# Editing a nanobody against a Streptomyces cysteine-rich CPCC domain-containing protein

Target, the CPCC domain-containing protein: MNKDPEYVCRICGFDFEDVATWECGFPQYVICICCGMESGLEDTDLEKVRNYRAEWVANGALWASPRHQPENWDVLAQMANISAGWR

Starting nanobody, numbered sequentially: QVQLQESGGGLVQPGGSLRLSCTASESITNIYKDGWYRQISGKERELVARILIELGIIDYSDSVKGRFTITRDNTKNTVYLQMNSLKRGDTAVYYCNAQSPDDDYFPVIWGQGTQVTVSS

Here is the predicted structure of the unmutated complex.
Amino acid sequence: MNKDPEYVCRICGFDFEDVATWECGFPQYVICICCGMESGLEDTDLEKVRNYRAEWVANGALWASPRHQPENWDVLAQMANISAGWR
Amino acid sequence: QVQLQESGGGLVQPGGSLRLSCTASESITNIYKDGWYRQISGKERELVARILIELGIIDYSDSVKGRFTITRDNTKNTVYLQMNSLKRGDTAVYYCNAQSPDDDYFPVIWGQGTQVTVSS
Repeated sequence: MNKDPEYVCRICGFDFEDVATWECGFPQYVICICCGMESGLEDTDLEKVRNYRAEWVANGALWASPRHQPENWDVLAQMANISAGWR
Repeated sequence: QVQLQESGGGLVQPGGSLRLSCTASESITNIYKDGWYRQISGKERELVARILIELGIIDYSDSVKGRFTITRDNTKNTVYLQMNSLKRGDTAVYYCNAQSPDDDYFPVIWGQGTQVTVSS
């Protein structure tokens, strides 16, 4: 189990910067403003992560909080942030 | 710094009711999520109920659907969890949290927890 904090959404690659989504192997119950998953709920294993991501992409990769979507957002560039273990 | 405080826990018989409150020390602007979670002894913390305010969605775990209700009273900076038809399996420490995505850090703040014990 990775003890280092995770700052990148396992689903969509959104970078929370200073807010950990997982810490010391424990979820922080943070909702990703991009894909809408909550750490500890939809991202607890690879099958759940891949199922959520597939549905999110199929529905157009929409932001759960659209006002936070950056200008010129590139979904593929963001998904490149996803660590190999969660792809 | 905003703090959350849970109250309303206690001892209740099976089939009874309790109402938990989660009061913020000051108004939280642009709340994205209010949540109630519980930790049953020997288990990991689990979702009980959440309000996704921007989306207008309320989610309940399957184990509490139809028995528990989450509501928010903005005038009192308080989120409630009405717990009806309580079962021994609902015995846990109950925690509330809130998330505001308008902060650069998107922080989640937590209460300290309140014990609910369902026993005869």

All structures and changes in binding came from computation, not measurement.

## Design 1: F106V

By the model's reckoning, F106V in CDR3 gave a weaker binder than the starting nanobody, which remained the template (the best design so far). Phe106 had packed against target Ile33 and His68, whereas valine met target Val19 instead. A short, β-branched side chain may have suited this loop position poorly.

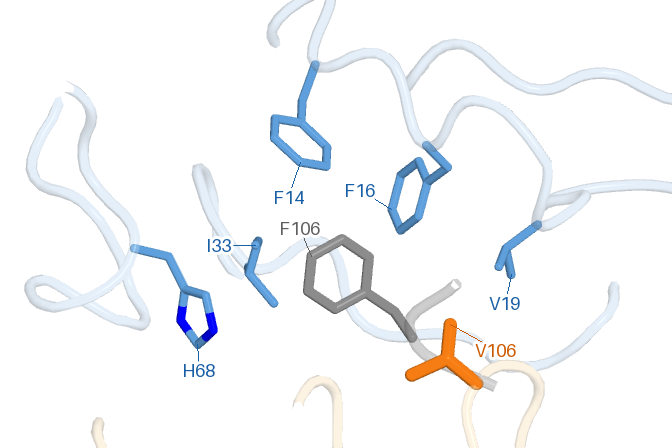
F106V, old side chain gray and new orange, with target Phe14, Phe16, Val19, Ile33 and His68 in blue. In every panel, a dashed line is a polar contact in that particular model; only those that persist from model to model count as bonds in the text.

## Design 2: F106I and V108L

For predicted binding, F106I with V108L was detrimental. Ile106 kept the contact with target Ile33 but not His68, while Leu108, also in CDR3, rested on target Val30 as valine had. Binder Tyr105 also lost its packing on target Asp18. Neither edit was kept.

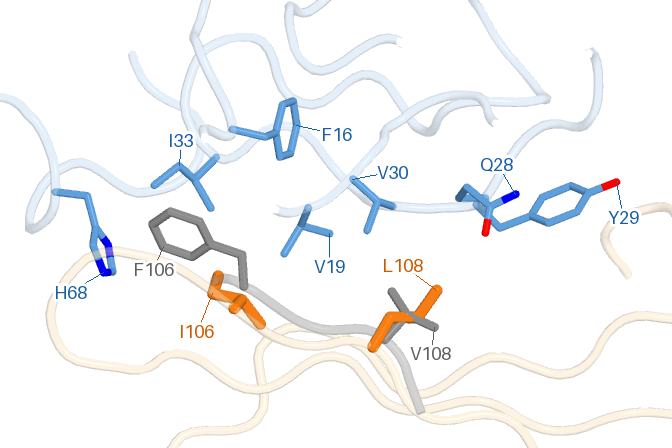
F106I and V108L, with target Val30, Ile33 and His68.

## Design 3: N97L and Y105K

The computed verdict on the CDR3 edits N97L and Y105K was strongly unfavorable, and both were dropped. Binder residue 97 only grazed target Tyr29 in either form. Tyr105 had lain against target Asp18 and Val19; lysine kept the latter contact and formed a salt bridge with the former. These contacts did not explain so large a loss.

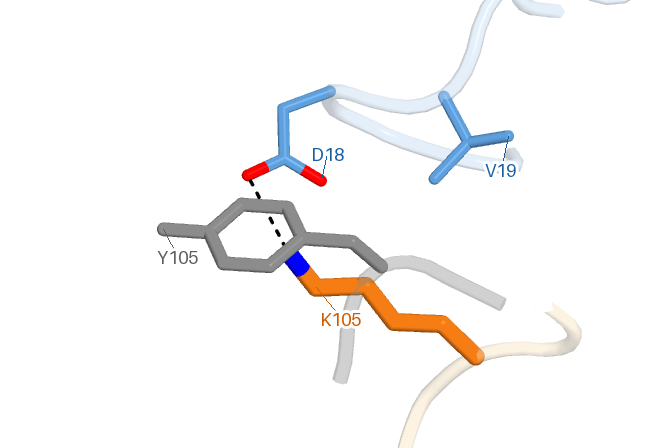
Y105K, with target Asp18 and Val19.

## Design 4: K33V and F106I

Relative to the template, K33V with F106I made a far poorer predicted binder, which was discarded. It could not be placed reliably on the target. In CDR1, Lys33 had hydrogen-bonded to the target's Tyr29 backbone, packed on its Ile31 and paired with its Glu38. Valine's side chain can make neither polar interaction, a plausible cost, although K33V was not tried alone.

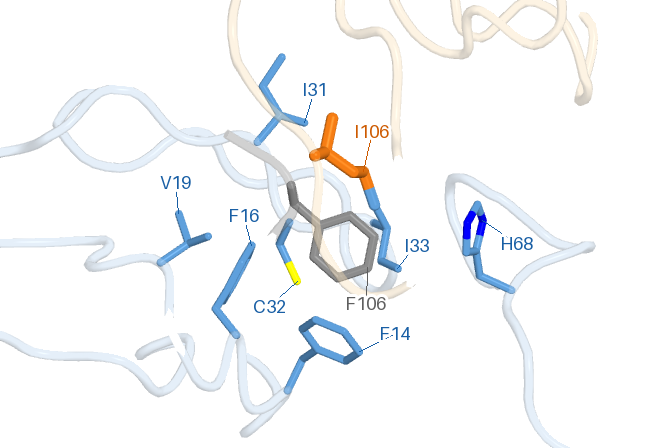
F106I, with target Phe14, Val19, Ile33 and His68.

## Design 5: P101V and V108N

Predicted binding improved with P101V and V108N, and both CDR3 edits entered the template. Val101 retained proline's contact with target His68 and added target Ile33. Asn108 still packed on target Val30 and made a hydrogen bond to the target's Gln28 backbone. Either addition may have helped. Elsewhere, binder Glu54 and Phe106 gained packing, while binder Arg50 and Tyr105 lost contacts with target Glu42 and Asp18, respectively.

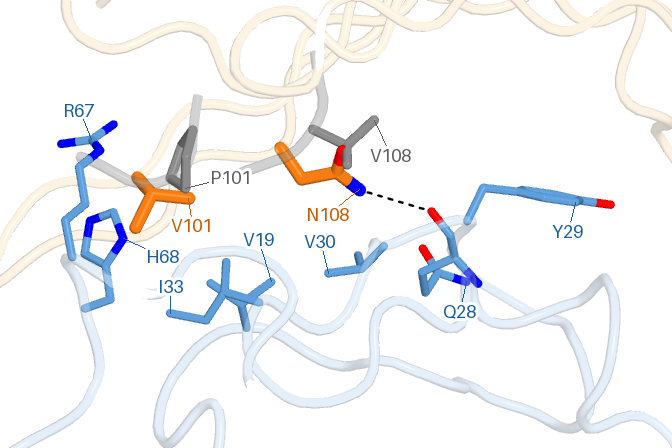
P101V and V108N, with target Gln28, Val30, Ile33 and His68.

## Design 6: Y32D

With Y32D in CDR1, the modelled interaction lost much strength against the template, so tyrosine stayed. Its ring had covered target Ile31, Ile33 and Ser65. Aspartate exchanged that packing for a salt bridge to target Arg67, and binder Asn108 lost its packing on target Val30. Charge pairing was apparently a poor substitute for tyrosine on this partly hydrophobic patch.

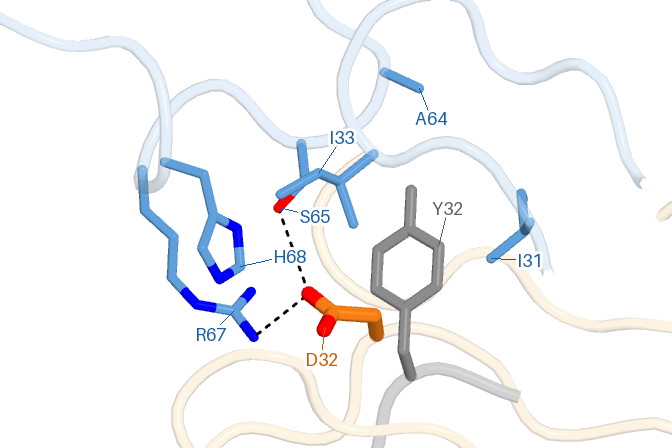
Y32D, with target Ile31, Ile33, Ser65 and Arg67.

## Design 7: R50Y and V101F

The model judged the variant carrying R50Y and V101F a much weaker binder, and the template stood. In CDR2, Tyr50 packed on target Ile31 but gave up arginine's salt bridge to target Glu38. Phe101 added target Phe16 to valine's contacts, while framework Leu47 parted from target Leu41. The lost charge pair or the extra aromatic bulk could have been responsible.

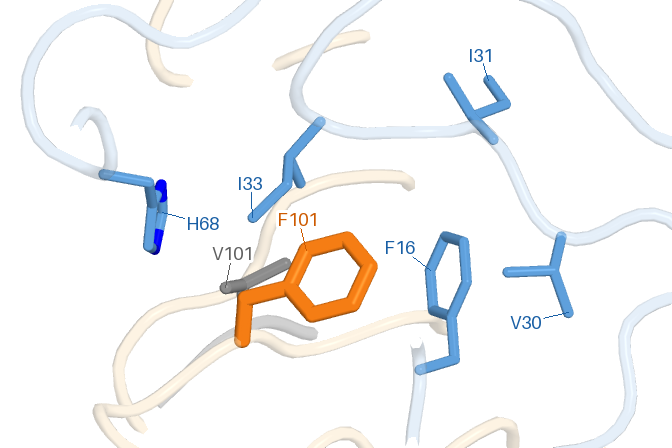
V101F, with target Phe16, Ile33 and His68.

## Design 8: F106Q

For binding to the target, F106Q was predicted to be beneficial, and it joined the template. Phe106 had most recently packed against target Phe14, Val19 and Ile33, whereas glutamine made no lasting contact. The contacts therefore left the gain unexplained.

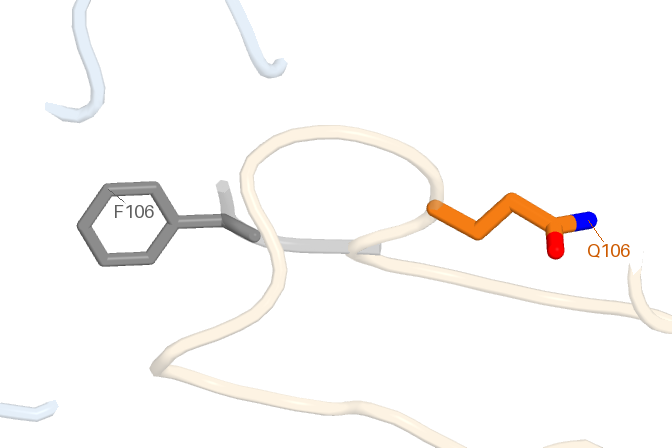
F106Q, with the old binder laid onto the new pose and no target residue near enough to draw.

## Design 9: Y32V and K33R

For Y32V with K33R, the predicted verdict was severely detrimental, and neither was retained. Arg33 reproduced lysine's interactions with target Tyr29, Ile31 and Glu38. Val32 touched target Ile31 and Ile33, where tyrosine had touched target Ile31 and Ser65. Removing the tyrosine may have been costly, as in design 6, but the arginine could also have contributed.

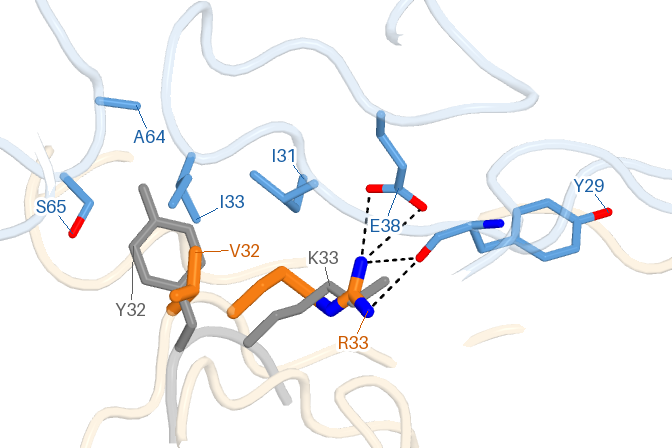
Y32V and K33R, with target Tyr29, Ile31, Ile33, Glu38 and Ser65.

## Design 10: R50K and V101T

Relative to the template, R50K with V101T gave a roughly equivalent predicted binder and was not adopted. Lys50 preserved the salt bridge to target Glu38. Thr101, shaped like valine but bearing a hydroxyl, stayed against target His68 and traded packing on target Ile33 for a hydrogen bond to target Arg67.

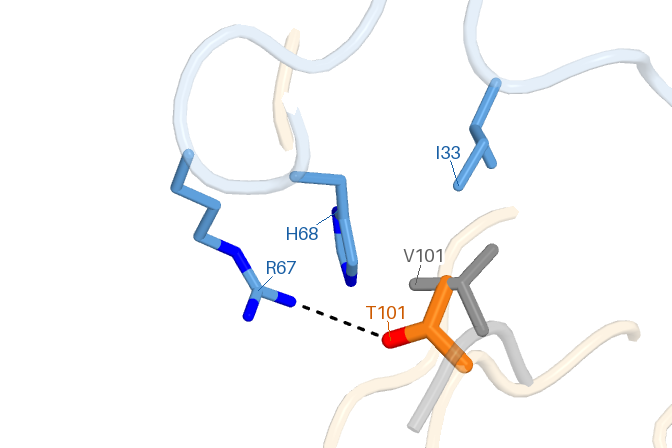
V101T, with target Ile33, Arg67 and His68.

## Design 11: D104R

Computed binding held about level with D104R in CDR3, leaving the template unchanged. Asp104 had lacked a stable target partner. Arginine formed salt bridges with target Glu17 and Asp18 and a hydrogen bond to the target's Phe16 backbone, while binder Val101 lost target Ile33. That loss, or the cost of stripping water from charged groups, may have offset the new bonds.

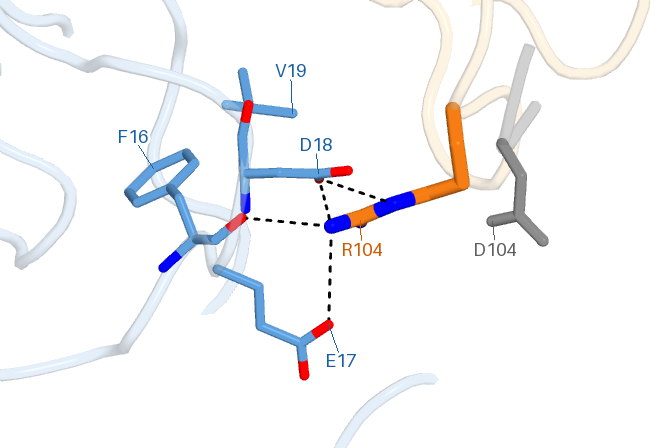
D104R, with target Phe16, Glu17 and Asp18.

## Design 12: Q106V

The predicted interaction of the Q106V variant lost strength against the template, so glutamine remained. Valine merely brushed target Val19, where glutamine had made no steady contact, and binder Tyr32 lost its packing on target Ser65. As in design 1, β-branching here may have disfavored the loop's bound shape.

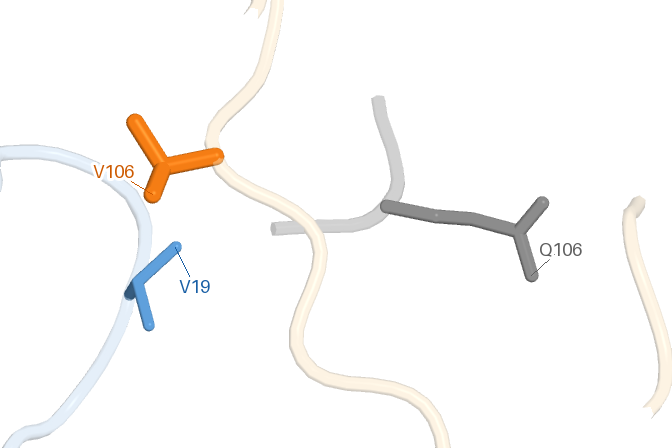
Q106V beside target Val19, with the old binder laid onto the new pose.

## Design 13: N30Y and L52Y

By the model's estimate, N30Y with L52Y gave a far weaker binder, and both were set aside. CDR1 residue 30 scarcely reached target Arg67 before or after. In CDR2, Tyr52 kept leucine's packing on target Ile31 and added a hydrogen bond to the target's Gly36 backbone. The contacts offered no clear reason for the decline.

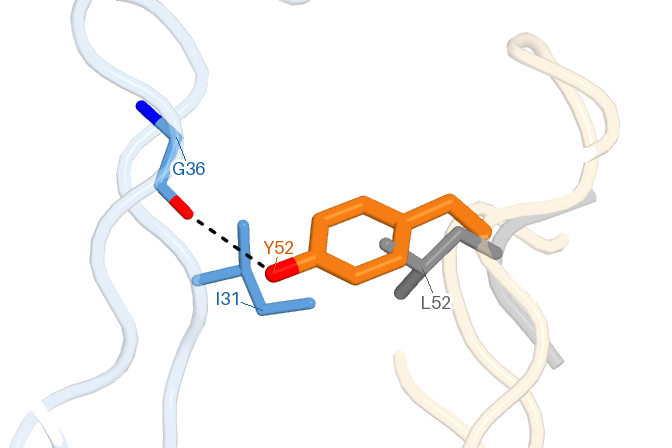
L52Y, with target Ile31 and Gly36.

## Design 14: L52I and D104R

For modelled binding, L52I with D104R was beneficial, and this design became the template. Ile52 packed on target Ile31 as leucine had, Arg104 found no stable partner this time, and binder Val101 lost target His68. Because D104R alone had been neutral, the gain probably arose from L52I, by itself or in combination. Isoleucine may have fitted the hydrophobic surface more closely.

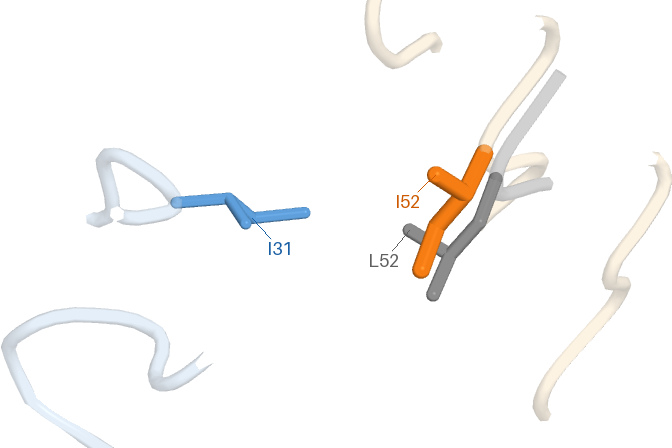
L52I, with target Ile31.

## Design 15: Y32Q and R50K

The model's verdict on Y32Q with R50K was a large loss of binding, and the template stood. Gln32 still met target Ile31. Lys50 kept the salt bridge to target Glu38 but lacked the packing that arginine now made on target Ile31, and binder Asp102 lost its salt bridge to target Arg67. The tolerance of R50K in design 10 pointed toward Y32Q, though the backgrounds differed.

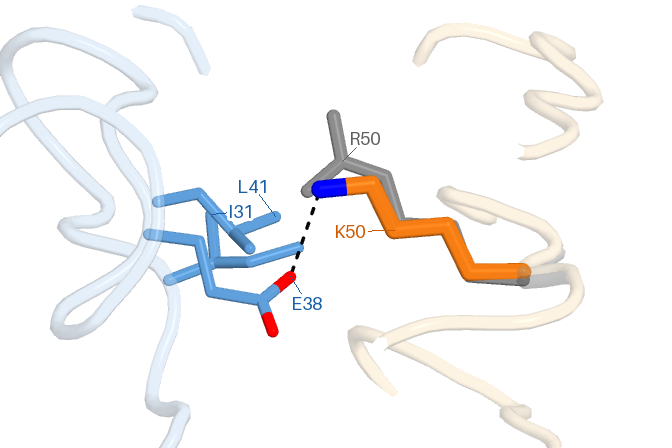
R50K, with target Ile31, Glu38 and Leu41.

## Design 16: Q99G

Compared with the template, Q99G in CDR3 made a much poorer predicted binder and was rejected. Gln99 had packed on target Val30 and Ile31 and hydrogen-bonded to the latter's backbone. Glycine kept none of this. The pose shifted and, despite some new contacts, binder Tyr32, Tyr37 and Arg45 lost packing, suggesting that the glutamine had anchored the wider interface.

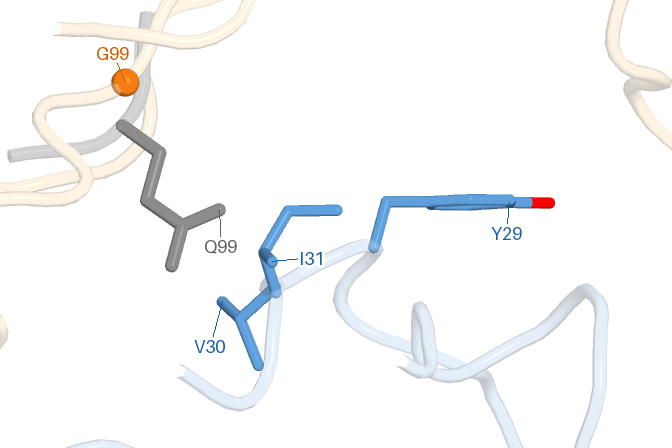
Q99G, with target Tyr29, Val30 and Ile31.

## Design 17: Y32F and R50L

Predicted binding worsened sharply with Y32F and R50L, and neither was kept. Phe32 extended tyrosine's packing on target Ile31 to target Ile33, Ala64 and Ser65. Leu50 only skimmed target Ile31 and Glu38, forfeiting the salt bridge. The missing charge was a plausible cause, but could not be separated from the missing tyrosine hydroxyl.

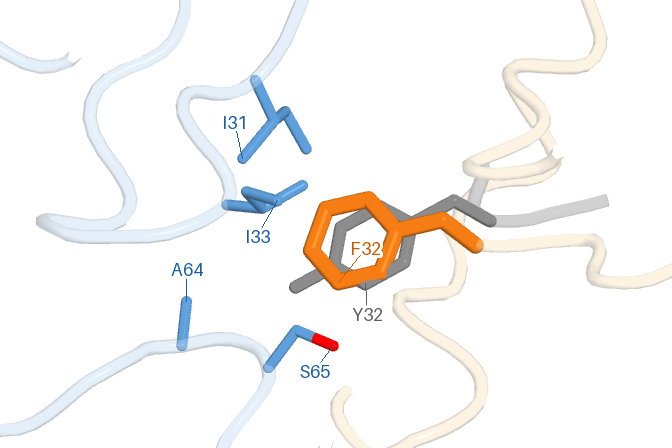
Y32F, with target Ile31, Ile33, Ala64 and Ser65.

## The final design and what the target favored

Design 14 was the best overall, carrying L52I, P101V, D104R, F106Q and V108N. It was predicted to bind far better than the starting nanobody, through a confidently modelled interface.

Final sequence: QVQLQESGGGLVQPGGSLRLSCTASESITNIYKDGWYRQISGKERELVARIIIELGIIDYSDSVKGRFTITRDNTKNTVYLQMNSLKRGDTAVYYCNAQSVDDRYQPNIWGQGTQVTVSS

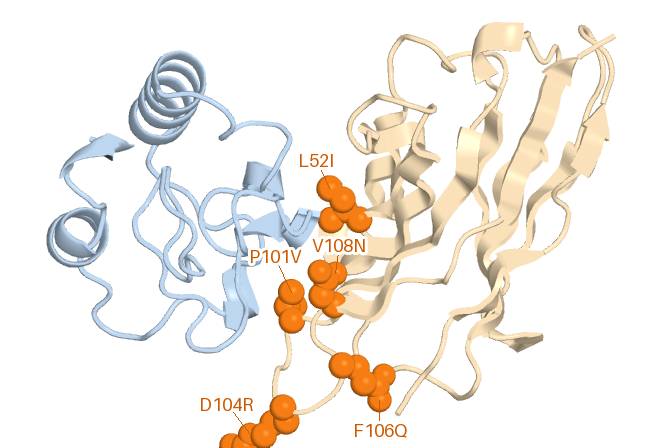
The final complex, target pale blue and binder pale orange, with side chains that differ from the start as orange spheres.

The predictions favored a binder gripping the target's Tyr29–Ile31 strand and Glu38. On the binder, this meant tyrosine at 32, backbone-bonding glutamine at 99, positive side chains at 33 and 50, and isoleucine at 52. The unedited framework residues Tyr37, Arg45 and Trp110 packed on target Tyr29, while binder Glu54 and Asp102 paired with target Arg67. In CDR3, valine at 101 and asparagine at 108 were favored together, as was polar glutamine at 106.

The predictions disfavored aspartate at binder position 32, glycine at 99 and valine at 106. Paired edits that replaced Tyr32, removed the charge at 33 or 50, or included Y105K or L52Y also fared badly. New salt bridges or broader packing did not by themselves ensure stronger predicted binding.